# Editing a minibinder against SKP1-like protein 1A

The target, Arabidopsis thaliana SKP1-like protein 1A: MSAKKIVLKSSDGESFEVEEAVALESQTIAHMVEDDCVDNGVPLPNVTSKILAKVIEYCKRHVEAAASKAEAVEGAATSDDDLKAWDADFMKIDQATLFELILAANYLNIKNLLDLTCQTVADMIKGKTPEEIRTTFNIKNDFTPEEEEEVRRENQWAFE

The starting 64-residue binder: QSLRERLIEFIKNDPEARKYAKEILEIALQLAQFFKGVPPEEKFNIMKRLIKRIVKVLEEEANQ

Predicted starting complex, target first:
């Protein structure tokens, strides 16, 4: 019959009803469910409805992929490349959403989403200077030239 | 101990990150500024994950 449902409540007051398996992709939510703290839904005060929708989308796809792999005939390894392509497409998001997903994945302790989002950042900075990185992410440089030189001087071990 | 000091200590003591310390030290400090306003322990955890992924990218480039 129907699987157990968990209600997730975003910081801006929207409720999302999801399959328990989807919710349990988050170790944070899993601990709340384990402690039987879900009577009125699981409050997620640091995750907006926009970002929670993206998180749920990711978790649903990965739960579905895991279920399909478990049912696959031996030798029919079709899902791993499809899932990697899906993840790559999922990461076609603006930078603001990307960094909000990083924060949400860390808060919710969803290791594979945190790894995916961090890898996306690493790929974006590949081969770039610190100045180019600041431009790419619109980051303000709070270091004076003297502070940058001091960092290098204090950390000579890195340049041996 | 400040976040900056914690990140430098992490890079110094992680064998894989240390191999690329010359390349990543300044990058890590610059990226940490992106998470301004995030609680320090959360920021540190995120930054460790980022550093590990950057090291992976650098290692893959070195093996090409």
């Amino acid at each position: 019959m129907s699987a157990k449902k968990i209600v997730l409540k975003s910081s801006d007051g929207e409720s999302f009803e999801v399959e328990e398996a989807v919710a349990l992709e988050s170790q944070t939510i899993a601990h709340m469910v384990e402690d039987d703290c879900v009577d009125n839904g699981v409050p997620l005060p640091n995750v907006t409805s926009k970002i929670l929708a993206k998180v749920i989308e990711y978790c649903k796809r990965h739960v579905e992929a895991a279920a399909s792999k478990a049912e696959a005939v031996e030798g029919a390894a079709t899902s791993d490349d499809d899932l990697k392509a899906w993840d790559a497409d999922f990461m076609k998001i603006d930078q603001a959403t990307l960094f909000e997903l990083i924060l949400a994945a860390n808060y919710l302790n969803i290791k594979n989403l945190l790894d995916l989002t961090c890898q996306t950042v690493a790929d974006m900075i590949k081969g770039k200077t610190p100045e180019e990185i600041r431009t790419t992410f619109n980051i303000k440089n709070d270091f004076t030239p003297e502070e940058e030189e001091e960092v290098r001087r204090e950390n000579q071990w890195a340049f041996e | 101990q400040s976040l900056r000091e914690r990140l430098i200590e992490f890079i110094k003591n992680d064998p894989e990150a240390r191999k690329y310390a010359k390349e990543i030290l300044e990058i890590a400090l610059q990226l940490a500024q992106f998470f301004k306003g995030v609680p320090p322990e959360e920021k540190f955890n995120i930054m460790k994950r980022l550093i590990k992924r950057i090291v992976k990218v650098l290692e893959e480039e070195a093996n090409q």

The site is largely helical. Binder helix 1 lies against target Asn155 and Trp157. Helix 2 runs from there past target Pro130, Arg134 and Ile139 to Phe99, while helix 3 follows the target from Ile102 past Asp115 to Lys126.

All structures and binding effects here are computed, and none has been tested experimentally. Each variant is compared with the baseline, the best design so far.

## Ile46→Thr/Arg49→Leu

Q: What follows from Ile46→Thr/Arg49→Leu in binder helix 3?

A: The modelled interaction is about the same, so the baseline stays. Thr46 loses target Ile102 but hydrogen-bonds to Asn106. Leu49 still touches target Leu114 but cannot form arginine's salt bridge to Asp115. Gains and losses may cancel.

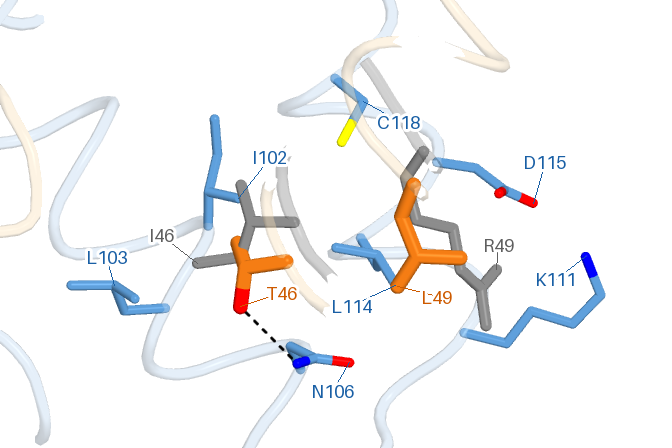
Ile46→Thr/Arg49→Leu near target Asn106, Leu114 and Asp115, with old side chains gray, new ones orange and target residues blue. Only one of the repeated predictions is pictured each time, with dashes for its possible hydrogen bonds; the description keeps to bonds found in a majority of the models.

## Lys36→Tyr/Leu50→Val

Q: How does the binder fare with Lys36→Tyr/Leu50→Val, in a loop and helix 3?

A: The modelled interaction weakens, and neither edit is kept. Tyr36 loses the salt bridge to target Asp142. The binder shifts, and Val50 meets target Ile102 instead of Cys118 and Val121. Either loss could be responsible.

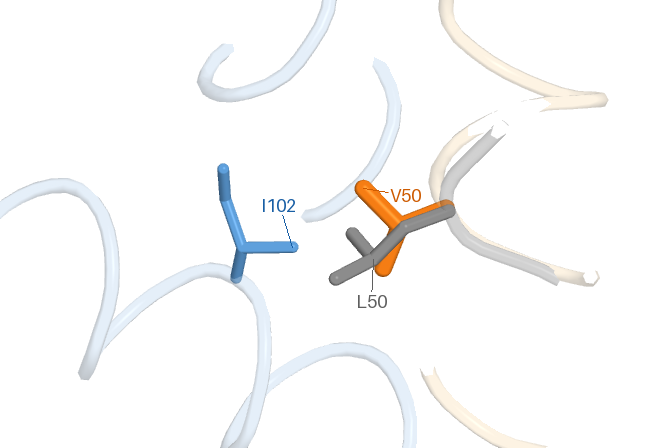
Leu50→Val near target Ile102, with the old binder overlaid on the new pose.

## Lys12→Phe/Arg53→Leu

Q: What happens when Lys12→Phe/Arg53→Leu removes charges from binder helices 1 and 3?

A: The predicted interaction gets weaker, leaving the baseline in place. Phe12 still rests against target Trp157. Leu53 stays against target Cys118 and Gln119, but loses the Asp115 salt bridge and Gln119 hydrogen bond. A hydrocarbon may suit this polar patch poorly.

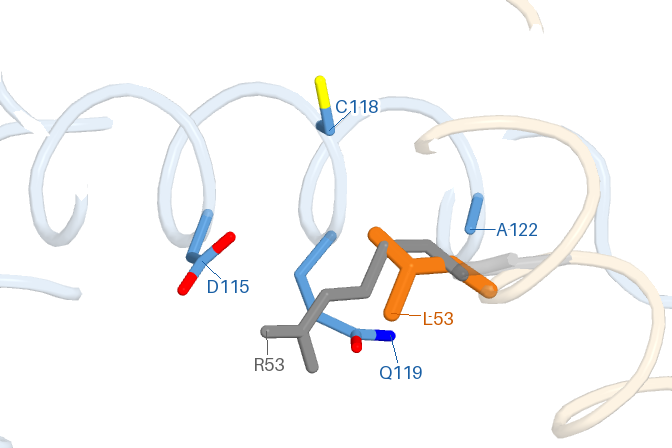
Arg53→Leu beside target Asp115, Cys118 and Gln119.

## Leu7→Ile/Gln30→Ile

Q: What does Leu7→Ile/Gln30→Ile do in binder helices 1 and 2?

A: The modelled interaction gets far stronger, and this variant becomes the baseline. Binder position 7 has no persistent target contact before or after. Ile30 gives up glutamine's hydrogen bond to target Arg134 but stays against that residue and adds Pro130 and Ile139. Filling this largely nonpolar patch is the likely explanation, although neither edit is tested alone.

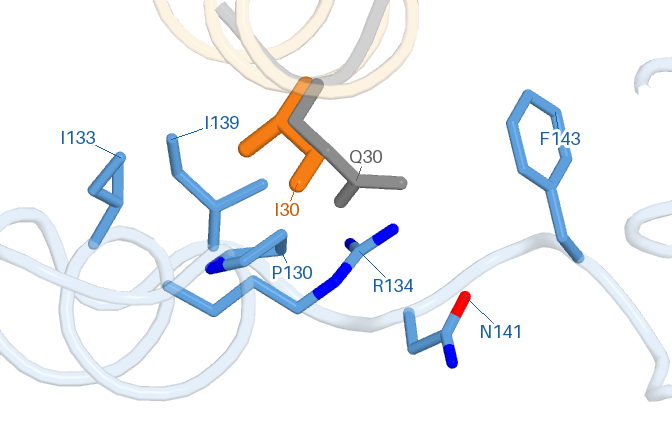
Gln30→Ile among target Pro130, Arg134 and Ile139.

## Lys12→Trp/Phe35→Val

Q: How does Lys12→Trp/Phe35→Val, in binder helices 1 and 2, compare?

A: Its modelled interaction is weaker, so it is dropped. Trp12 touches target Trp157, as lysine does. Phe35 spans target Phe99, Ile102 and Leu103, whereas valine reaches only Phe99, probably leaving this hydrophobic surface less well covered.

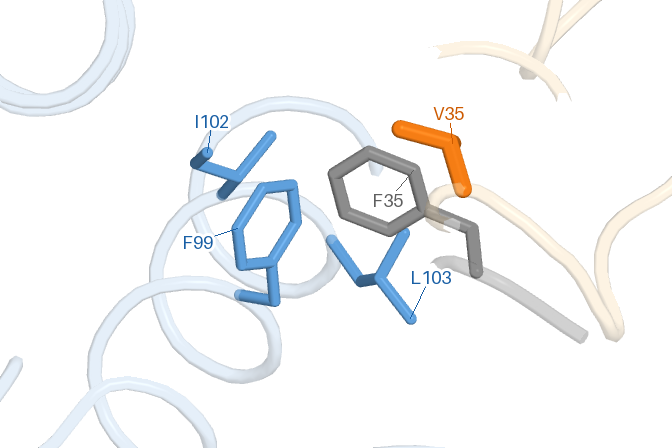
Phe35→Val beside target Phe99, Ile102 and Leu103.

## Ile8→Val/Gln33→Lys

Q: What comes of Ile8→Val/Gln33→Lys, also in binder helices 1 and 2?

A: Predicted strength hardly changes, and the baseline stands. Val8 retains target Asn155 and adds Trp157. Lys33 exchanges a hydrogen bond to target Arg134 and contact with Ile139 for a salt bridge to Asp142 and contact with Phe143, apparently an even trade.

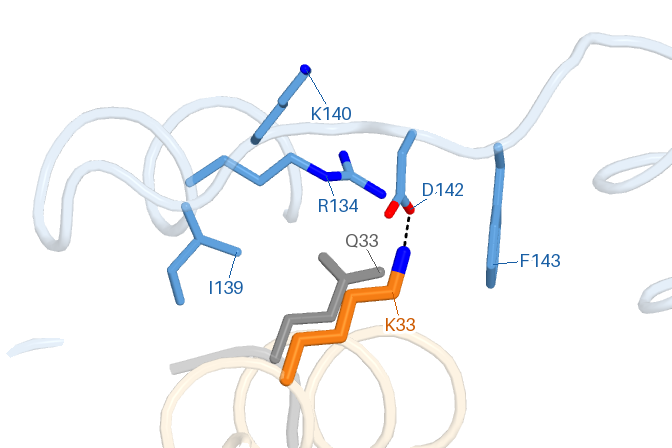
Gln33→Lys near target Arg134, Asp142 and Phe143.

## Phe35→Val/Ile46→Ser

Q: What if Phe35→Val/Ile46→Ser shortens side chains in binder helices 2 and 3?

A: The modelled interaction gets weaker, and both edits are discarded. Of phenylalanine's partners, Val35 keeps only target Leu103. Ser46 hydrogen-bonds to target Asn106 but loses Ile102. Both variants containing Val35 fall behind, suggesting that the ring matters.

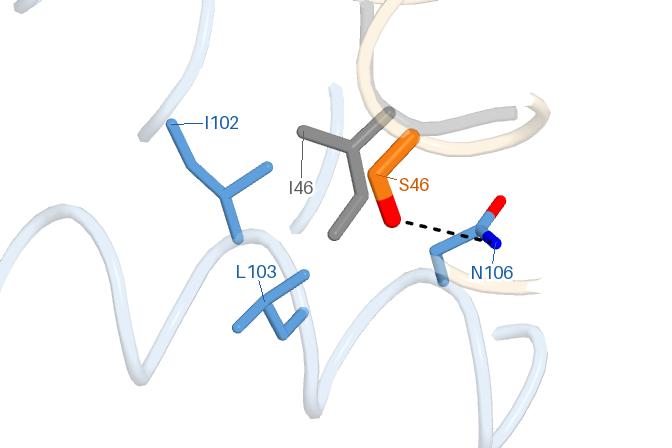
Ile46→Ser near target Ile102, Leu103 and Asn106.

## Gln33→Ile/Lys36→His

Q: What is the effect of Gln33→Ile/Lys36→His, in binder helix 2 and the following loop?

A: The modelled interaction holds level, so the baseline remains. Ile33 loses the hydrogen bond to target Arg134 but lies against Ile139 and Asp142. Binder Lys36 only grazes target Asp142 in this baseline, and histidine only grazes Phe99, so little seems at stake there.

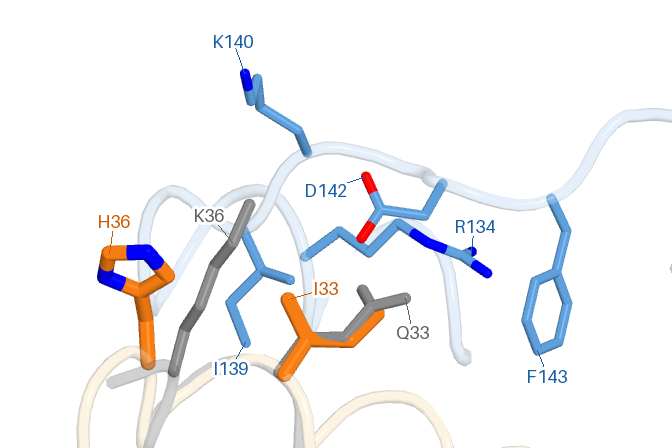
Gln33→Ile/Lys36→His near target Arg134, Ile139 and Asp142.

## Arg49→Asn

Q: What does Arg49→Asn do alone in binder helix 3?

A: It makes the modelled interaction slightly stronger and is carried forward. Arg49 forms a salt bridge with target Asp115 but also sits near the positive Lys111. Neutral Asn49 touches only target Leu114. Relief of repulsion may outweigh the lost contacts, though neutral Leu49 brings no gain when paired with Thr46 on the starting design.

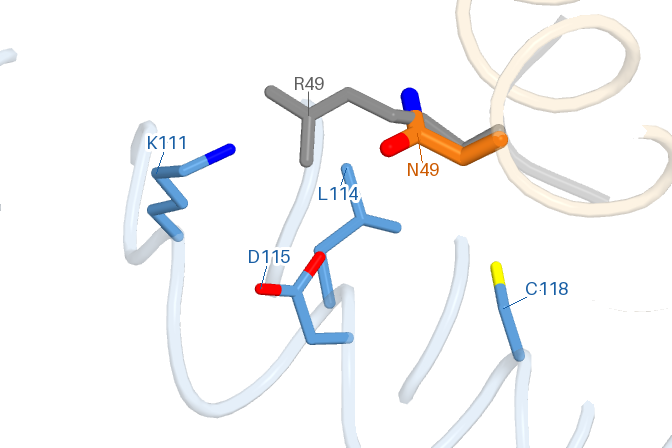
Arg49→Asn near target Lys111, Leu114 and Asp115.

## Val38→Phe/Glu42→His

Q: How does the binder respond to Val38→Phe/Glu42→His, in a loop and helix 3?

A: With a weaker modelled interaction, this variant is set aside. Phe38 meets target Leu103 as valine does, and His42, like glutamate, only brushes target Asn106 and Tyr107. These contacts do not explain the result. Elsewhere, binder Phe35 loses target Ile102 and binder Lys36 loses its salt bridge, so the cost may be indirect.

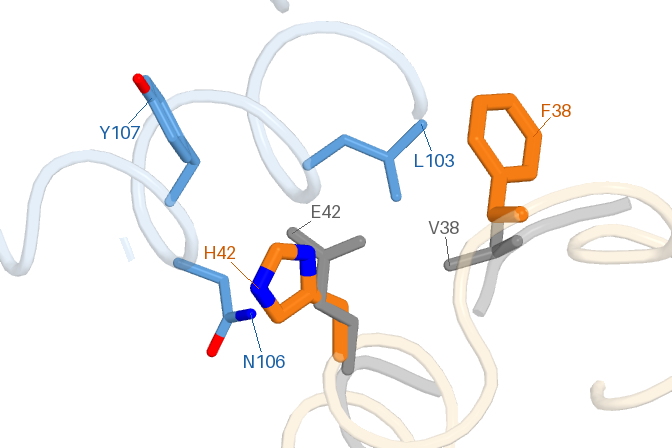
Val38→Phe/Glu42→His beside target Leu103, Asn106 and Tyr107.

## Gln33→Lys/Arg53→Lys

Q: What follows when Gln33→Lys/Arg53→Lys puts lysines in binder helices 2 and 3?

A: The predicted interaction is much the same, and neither edit is adopted. Lys33 again swaps target Arg134 for Asp142. Lys53 loses the hydrogen bond to target Gln119 but preserves the Asp115 salt bridge, so lysine seems an adequate substitute.

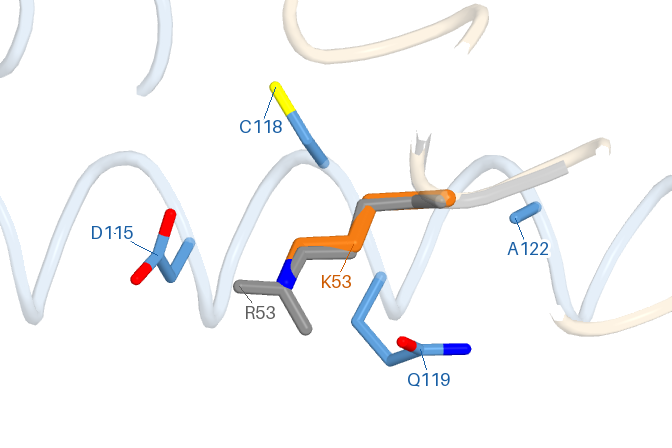
Arg53→Lys beside target Asp115, Cys118 and Gln119.

## Asn49→His/Arg53→Lys

Q: How does Asn49→His/Arg53→Lys fare in binder helix 3?

A: Modelled strength barely moves, so the baseline stays. His49 adds target Cys118 to the Leu114 contact. Lys53 remains against target Asp115, Cys118 and Gln119 without arginine's salt bridge or hydrogen bond, suggesting that those particular bonds are dispensable here.

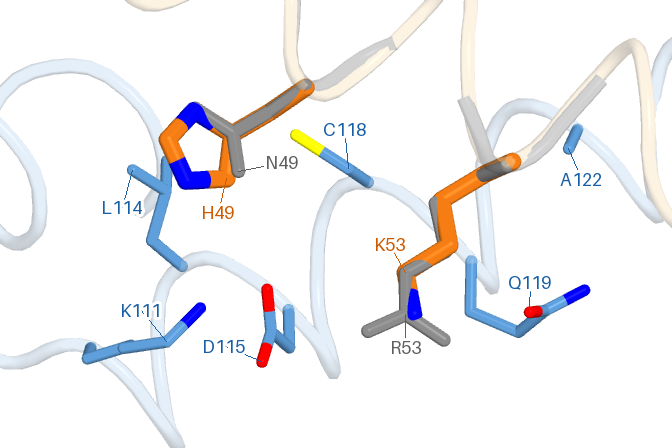
Asn49→His/Arg53→Lys near target Leu114, Asp115, Cys118 and Gln119.

## Glu42→Gln

Q: What happens when Glu42→Gln removes a charge from binder helix 3?

A: The modelled interaction is essentially unchanged, and the edit is not kept. Glutamate skims target Asn106 and Tyr107, and glutamine skims target Asn46 and Asn106. Charge probably matters little at so peripheral a position.

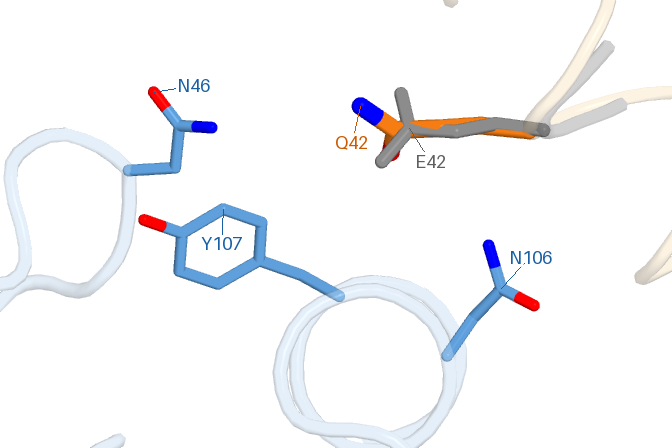
Glu42→Gln near target Asn46, Asn106 and Tyr107.

## Phe34→Lys/Asn49→His

Q: What comes of Phe34→Lys/Asn49→His in binder helices 2 and 3?

A: The modelled interaction gets stronger, and both edits join the baseline. Lys34 preserves phenylalanine's contacts with target Phe99 and Ile139 and adds a hydrogen bond to the Phe137 backbone, plausibly because lysine combines a hydrocarbon stem with a polar tip. His49 keeps target Leu114 and gains a hydrogen bond to Asp115. Either edit could contribute, although His49 brings no gain alongside Lys53, where it lacks that bond.

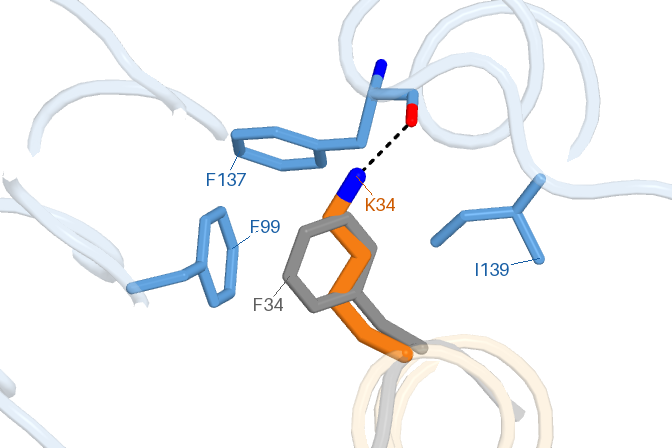
Phe34→Lys among target Phe99, Phe137 and Ile139.

## Arg53→Phe/Gln64→Asp

Q: What does Arg53→Phe/Gln64→Asp do in helix 3 and at the binder's end?

A: It weakens the modelled interaction and is dropped. Phe53 keeps arginine's neighbours but loses the polar bonds to target Asp115 and Gln119, and binder His49 also loses its hydrogen bond. Asp64 gives up only a faint contact with target Lys126, making position 53 the likelier cause.

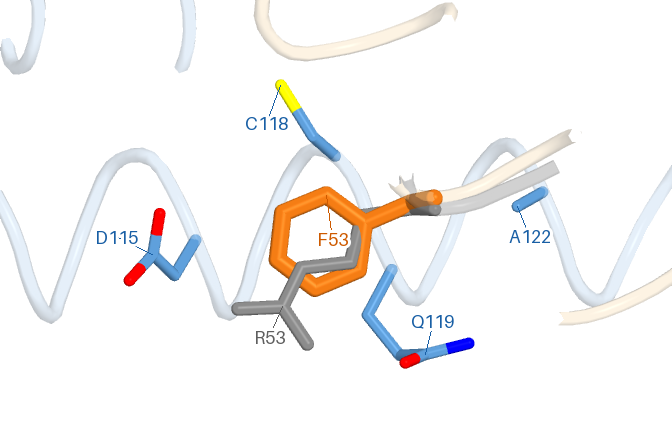
Arg53→Phe beside target Asp115, Cys118 and Gln119.

## Leu50→Tyr

Q: What is the effect of Leu50→Tyr in binder helix 3?

A: The predicted interaction gets weaker, so leucine stays. Tyr50 retains target Cys118 and Val121 and adds Ile102, while binder Ile46 loses target Leu103. The larger ring and its hydroxyl may fit this hydrophobic patch poorly despite the extra contact.

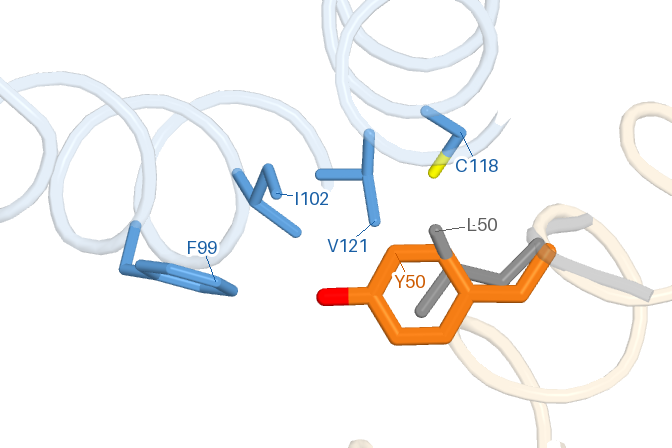
Leu50→Tyr among target Ile102, Cys118 and Val121.

## What this target wants from a binder

The best design carries Leu7→Ile/Gln30→Ile/Phe34→Lys/Arg49→His, and its modelled interaction is far stronger than the starting design's.

Its sequence: QSLRERIIEFIKNDPEARKYAKEILEIALILAQKFKGVPPEEKFNIMKHLIKRIVKVLEEEANQ

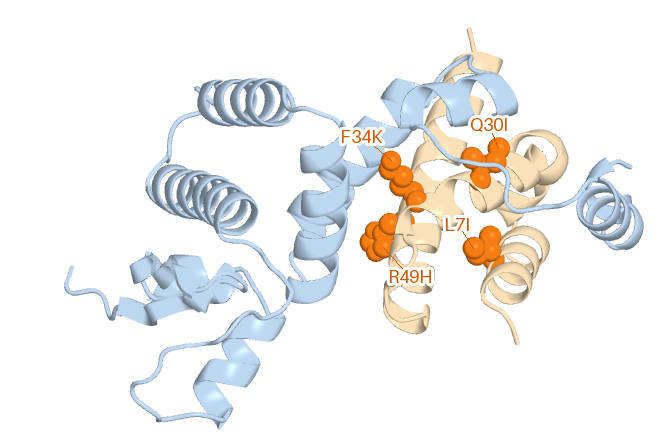
The final complex, with the target pale blue, the binder pale orange and side chains that differ from the start as orange spheres.

The predictions favor a hydrophobic binder face: Ile30 against target Pro130, Arg134 and Ile139, Phe35 across target Phe99, Ile102 and Leu103, and Leu50 on target Cys118 and Val121. Binder Ile46 extends this face, though a variant with threonine there holds level.

Around it, they favor side chains that combine packing with polar bonding: Lys34 by the target Phe137 backbone, His49 by target Asp115, and arginine or lysine at binder position 53. Binder positions 8 and 33 appear tolerant of the edits tried, and position 42 accepts glutamine.

They disfavor tyrosine at binder position 50. On the less certain evidence of paired edits, they also argue against valine at 35 or 50, hydrophobic replacements at 53, aromatic rings at 12 or 38, and serine at 46.